# Reshaping a minibinder for a plant RNA polymerase subunit

Our starting design is a 78-residue minibinder with three helices. Its target is a DNA-directed RNA polymerase subunit from the rosids, possibly just one domain of that protein. All the structures here are models, and every effect on binding is a computational judgement of a predicted interface, with nothing measured in a lab.

Target sequence: MFLKAQFTWNVAIPAETLSVEEQALQKAIFIRLLHDFATKKATKDHGYFRAVTTLDKIGKGKVMRNTGELLFPVDFNAITFKVFKGEIIEGIVNKVLKLEVVLKCGPFENVFLSSQKMQDYKYIAGENLFFLSNKSSKIEKDEVVRCVVLGTKWAEADREFSMLVSMDGDRLGLVA

Starting design: DDDDDDDILKALKANKAIYVEVIKEMIKYLKYYGEYYGDPEKYREFKLEILDLIRELESSPFFKIIKFLISLIEDDDD

A model of the two together, with the target as the first chain:
């Protein structure tokens, strides 16, 4: 689900930026904030960072002794995306394996659908890899599958989530 | 310098594309959430919440400033 969150981050500005106009300094802080926001990617508590919405305050800058950079405390609001157990998602099939299908769902690239959660589908190995139902429906690369979230896992080292899903249940499965 | 302006324009366009992509994701999320639950009461409240977030993004000072800066740089090429 999409979440609103408030942040206070320290934004580092190179010393050469101080030789420019006040408005140019604010623009530099704004651009650096957008870069830092994209680079941080995600946190365990907020999920994936999606967009900065509003800037509440730029505080007074402080000089860093080691580098001569200025740190500006910036208060801002943003939208994040985090997935919870029991939510419904639609994933796009990225990879088909013997025991599972790997999906993508927005910023989530590690979405796992076990073959044990694919009622009435059998793995077909060949030139193309897919799961085939007894009614001739195929789950293959680039297909859209509606799933329920069984759980998520946060990987601190990679700053990303993985997700376990099921397509077993009413109104779940291949989306036409 | 023209090279610096080109780099800034690329960064601004990339950030604009992020806002557009997030709005598209929210619209997609509304669509499949509505199709799955089918409950008018639950869907209505959720729809209003997501539409409020979309409105907040579209009116965001960050999104407006990005679009304005792009227009200034491109208009200078006239």
């Amino acid at each position: 689900m999409f979440l609103k969150a408030q942040f206070t981050w320290n934004v580092a500005i190179p010393a050469e930026t101080l030789s420019v106009e006040e408005q140019a300094l604010q623009k530099a802080i704004f651009i650096r904030l957008l870069h830092d926001f994209a680079t941080k990617k995600a946190t365990k508590d907020h999920g994936y960072f999606r967009a900065v919405t509003t800037l509440d305050k730029i505080g007074k800058g402080k000089v860093m002794r080691n580098t001569g950079e200025l740190l500006f405390p910036v208060d801002f609001n943003a939208i994040t995306f985090k997935v919870f157990k029991g939510e419904i998602i639609e994933g796009i099939v990225n990879k088909v394996l013997k025991l599972e299908v790997v999906l993508k769902c927005g910023p989530f690239e590690n979405v796992f659908l076990s073959s044990q959660k694919m009622q009435d589908y059998k793995y077909i190995a060949g030139e193309n890899l897919f799961f085939l139902s007894n009614k001739s429906s195929k789950i293959e690369k680039d297909e859209v599958v509606r799933c329920v979230v069984l759980g998520t896992k946060w990987a601190e080292a990679d700053r990303e989530f993985s997700m376990l899903v099921s397509m077993d249940g009413d109104r779940l499965g291949l989306v036409a | 310098d023209d090279d610096d302006d080109d780099d800034i324009l690329k960064a601004l366009k990339a950030n604009k594309a992020i806002y557009v992509e997030v709005i598209k994701e929210m619209i997609k999320y509304l669509k499949y959430y509505g199709e799955y639950y089918g409950d008018p009461e639950k869907y209505r409240e959720f729809k209003l919440e997501i539409l409020d977030l979309i409105r907040e993004l579209e009116s965001s000072p960050f999104f407006k400033i990005i679009k304005f800066l792009i227009s200034l740089i491109e208009d200078d090429d006239d």

The binder's first helix runs a long way across the target, from L34, past the strand residues R50 and F2, to I88, R146 and the loop around R171. The second helix lies against target K4, T53 and I79. The third brings hydrophobic side chains to a target helix bearing F30 and L34.

Each step changes the parent sequence, meaning the best design so far, and is compared with it.

## Step 1: V22I + E25A

Both changes are in the binder's first helix, where V22 rests against target R50 and E25 forms a salt bridge with the same arginine.

The variant is a poorer predicted binder, and the parent stays. The model cannot place it reliably, so there are no new contacts to read. Either the extra bulk of isoleucine or the loss of the glutamate could be responsible.

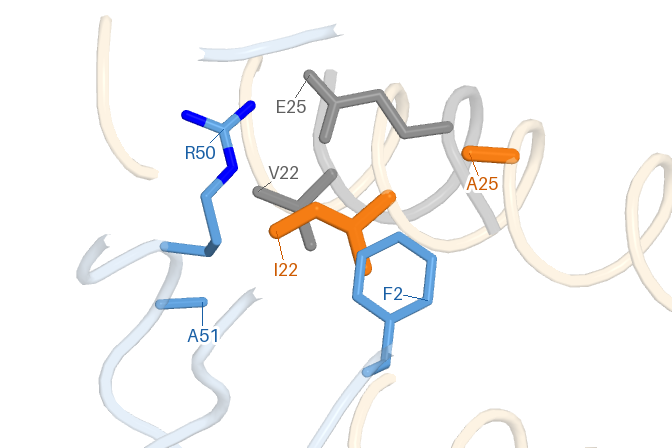
V22I + E25A near target F2, R50 and A51, with old side chains in gray, new ones in orange and target residues in blue. Each close-up shows one of several predicted models, with close polar atoms joined by dashes; the discussion ignores those that don't recur across predictions.

## Step 2: N15T

Earlier in the same helix, binder N15 touches target L34.

With threonine here, the prediction is about level, and N15 is kept. T15 touches L34 too, which suggests that either small polar side chain can supply this contact.

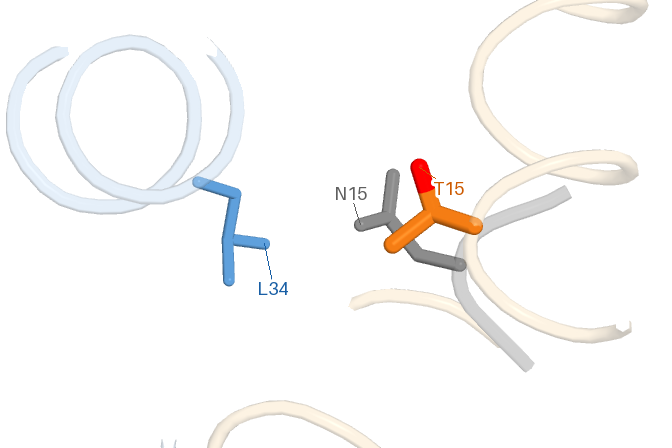
N15T beside target L34.

## Step 3: F62R

F62, in the binder's third helix, sits among target F30, L33, L34, V52, T54 and L55.

The arginine variant comes out behind in the prediction, with no dependable binding position, and is dropped. A likely reason is that this largely hydrophobic site offers little to compensate for burying a charge.

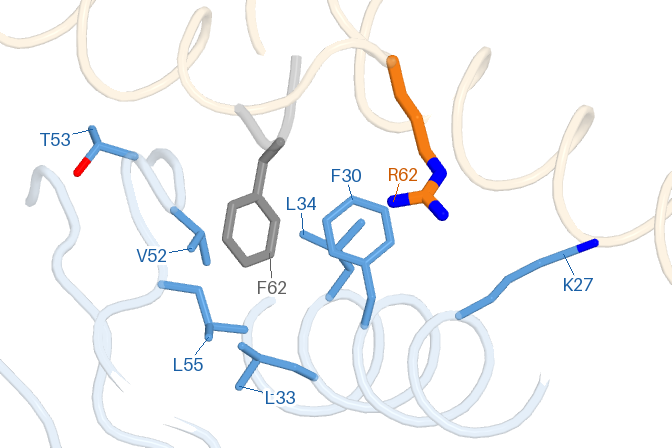
F62R laid onto the earlier design's pose, with target F30, L33, L34, V52 and L55 among the residues shown.

## Step 4: V22Q

This time binder V22, the neighbour of target R50, changes alone.

The modelled interaction gets weaker, so valine stays. The variant's placement is uncertain, but glutamine is longer and more polar than valine and may fit poorly where a compact side chain meets the arginine.

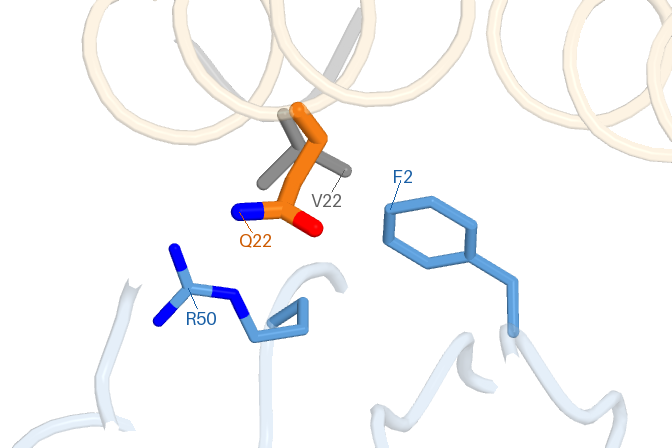
V22Q with target F2 and R50.

## Step 5: Y19R + E25Y

Binder Y19 lies against target A51 and hydrogen bonds to the backbone of V52. Binder E25 has its salt bridge to target R50.

The pair scores below the parent and is set aside. The model settles on no trustworthy arrangement. Losing the tyrosine's fit against the strand is a plausible cause, though the new ring at position 25 could also contribute.

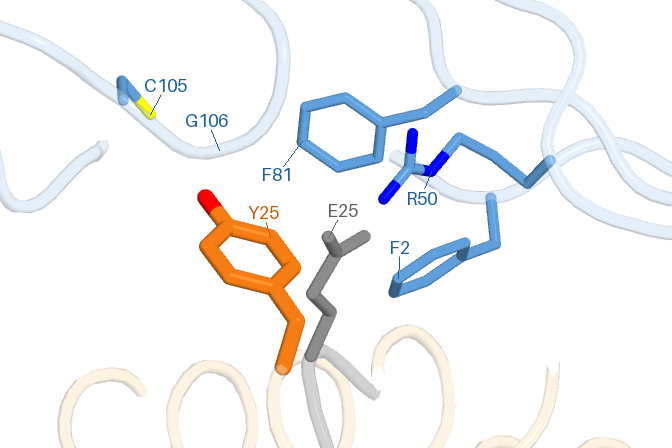
The E25Y change, with target F2, R50, F81, C105 and G106.

## Step 6: Y19E

Now binder Y19 is replaced on its own, putting glutamate where the ring meets target A51 and V52.

This is a poorer predicted binder, again without a reliable pose, and Y19 remains. Tyrosine offers both a flat packing surface and a hydroxyl that can donate a hydrogen bond to the backbone. Glutamate offers neither, which may explain the loss.

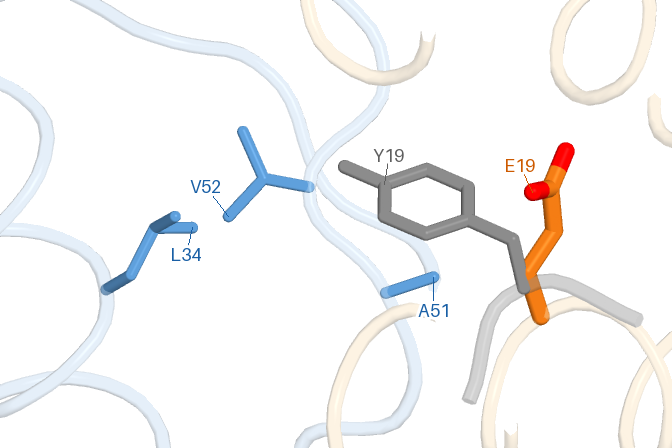
Y19E next to target L34, A51 and V52.

## Step 7: F62M

Methionine takes the place of binder F62, whose ring contacts target F30, L33, L34 and the strand around V52.

The modelled interaction gets stronger, and F62M enters the parent sequence. M62 touches target F30, V52, T53 and T54, and its backbone hydrogen bonds to that of T53. Binder L69 also gains contact with target F30. The flexible, nonpolar chain may let the third helix settle against the strand in a way the rigid ring does not.

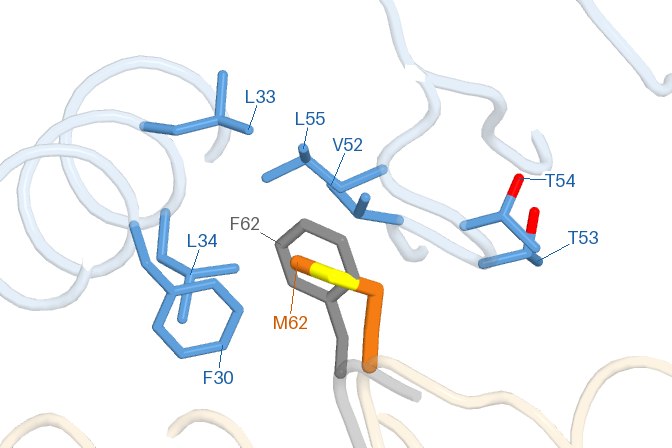
F62M among target F30, L33, L34 and V52 to L55.

## Step 8: M62L

Leucine is tried in place of binder M62, which lies between target F30 and the strand from V52 to T54.

It scores below methionine, and the model loses confidence in how the binder sits. M62 stays. Hydrophobicity alone seems insufficient here: leucine branches and has less reach than methionine or phenylalanine, so shape probably matters too.

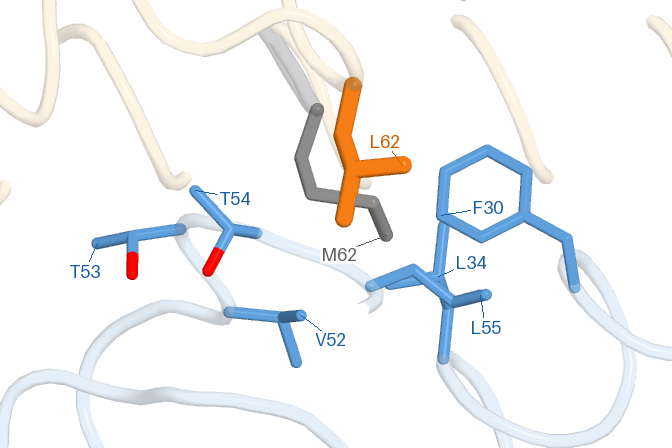
M62L with target F30, L34 and V52 to L55.

## Step 9: Y33Q

In the current parent, Y33 of the binder's first helix leans on target I88 and hydrogen bonds to its backbone.

The glutamine variant comes out ahead in the prediction and becomes the parent. Q33 keeps the hydrogen bond but gives up the packing. An amide is well suited to an exposed strand backbone, although the contacts alone do not explain why it does better than the ring.

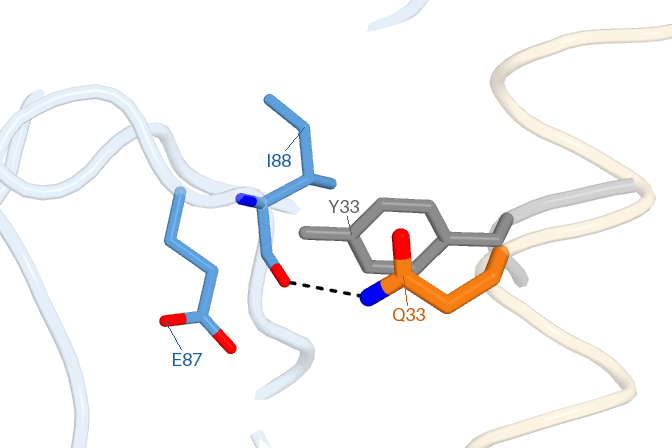
Y33Q beside target E87 and I88.

## Step 10: Y29E

One helical turn away, binder Y29 nestles against target M1, F2 and F81 and hydrogen bonds to E87.

The variant is a far poorer predicted binder and is discarded. E29 still touches target F2, but loses M1 and F81 and puts a negative charge close to E87. Contacts shift in the third helix too: binder I66 and L69 leave target F30, while L69 meets I31 and M62 meets L34. Lost aromatic packing and charge repulsion probably combine to unsettle the wider interface.

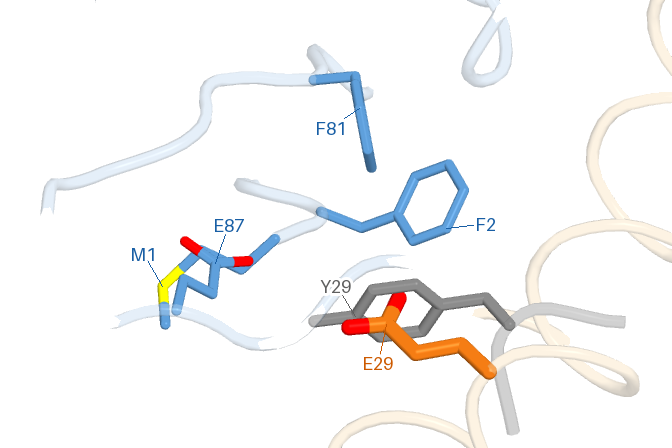
Y29E with target M1, F2, F81 and E87.

## Step 11: I18Q + Y32T

Binder I18 only grazes target R50. Farther along the first helix, Y32 rests against target I89 and E90.

Together the changes make a better predicted binder, and both are carried forward. Q18 hydrogen bonds to the backbone of target R50, while T32 retains the contacts with I89 and E90 and adds a hydrogen bond to E90. Each appears to satisfy a nearby polar group, but neither is tested alone, so the credit cannot be divided.

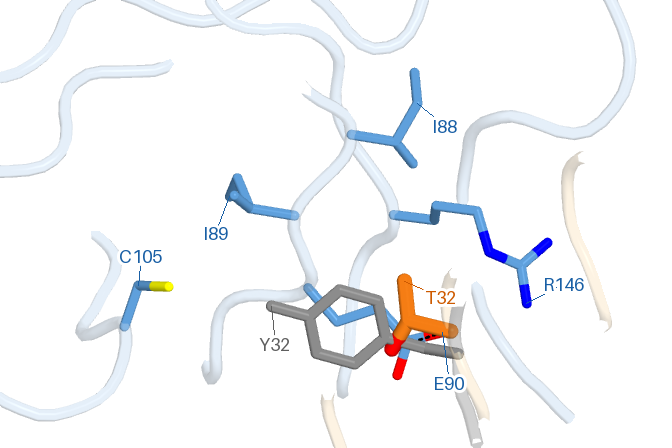
The Y32T change, with target I88, I89, E90, C105 and R146.

## Step 12: E25K

This change reverses the charge of binder E25, the salt bridge partner of target R50.

The modelled interaction is essentially unchanged, and the parent keeps E25. K25 loses the bridge and just brushes target F2, while binder Y37 gains a backbone hydrogen bond to target R171. The bridge seems dispensable in this parent. That shifts suspicion toward V22I in step 1 and Y19R in step 5, though those steps used an earlier parent and different replacements for E25.

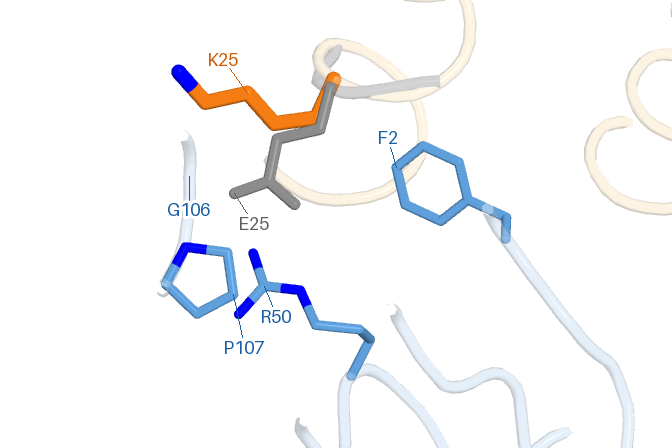
E25K near target F2, R50, G106 and P107.

## Step 13: A11L

Binder A11, near the start of the first helix, has no consistent contact with the target.

Leucine scores above the parent and is adopted. L11 reaches target L34 and H35, so the longer nonpolar side chain probably helps by covering a part of the target helix that alanine is too short to touch.

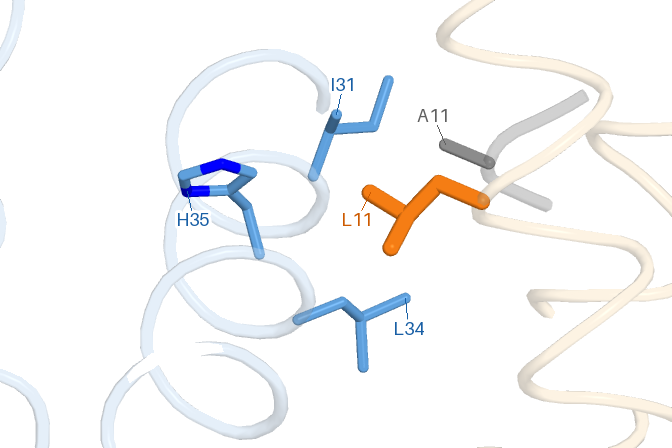
A11L facing target I31, L34 and H35.

## Step 14: V22T

Threonine replaces binder V22, which still sits against target R50.

The prediction is roughly a tie, so valine is retained. T22 keeps the R50 contact, and binder S60 picks up packing against target T53. Threonine has nearly the shape of valine. Set beside the result for glutamine, this suggests that compactness matters more here than strict hydrophobicity.

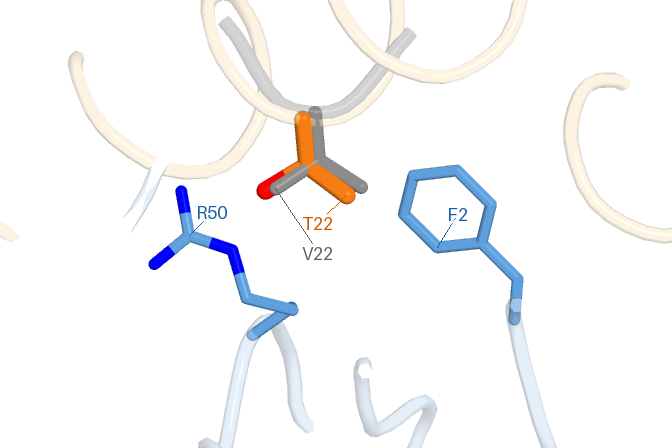
V22T with target F2 and R50.

## Step 15: G34K + E49D

Neither binder G34, in the first helix, nor binder E49, in the second, touches the target consistently.

The variant scores about the same as the parent and is not taken up. K34 and D49 also form no lasting contacts, which fits the lack of effect.

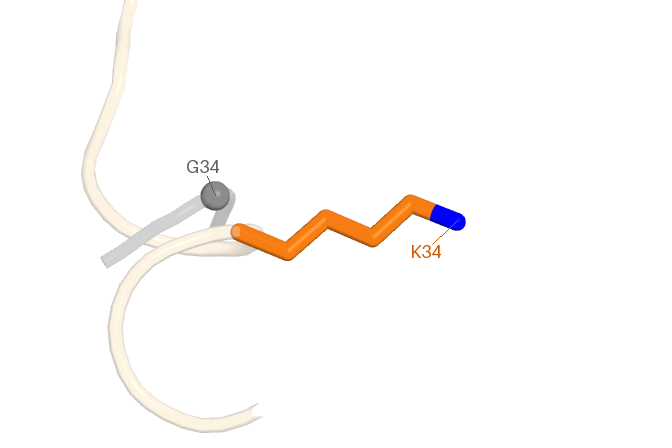
The G34K change, with no target residue close enough to be drawn.

## The resulting design

The best design is the one from step 13, carrying A11L + I18Q + Y32T + Y33Q + F62M. It is a far better predicted binder than the start, and its interface is modelled with confidence.

Final design: DDDDDDDILKLLKANKAQYVEVIKEMIKYLKTQGEYYGDPEKYREFKLEILDLIRELESSPMFKIIKFLISLIEDDDD

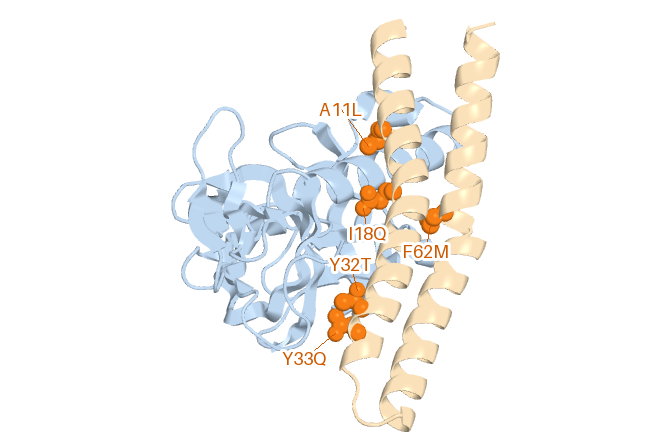
The whole final complex, with the target in pale blue, the binder in pale orange and the side chains that differ from the start as orange spheres.

## What this target wants

The predictions favor nonpolar cover for the target helix bearing F30 and L34, supplied by binder L11, M62, I65, I66 and L69. Position 62 is selective: methionine does best, phenylalanine is workable, and arginine and leucine are best avoided.

Along the binder's first helix, they favor tyrosine at 19, against target A51 and V52, and at 29, against target M1, F2 and E87. Glutamate is a poor choice at either, especially at 29. Position 22 suits a compact valine or threonine, and does worse with glutamine.

Where the target exposes polar groups, the models prefer hydrogen bonding side chains: Q33 for the backbone of target I88, and the jointly tested Q18 and T32 for target R50 and E90. Binder M26, E35, Y36, L53, E56 and L57 also line the interface, but their preferences are untested. The predictions leave some freedom at binder positions 15, 25, 34 and 49, including room to give up the salt bridge to target R50.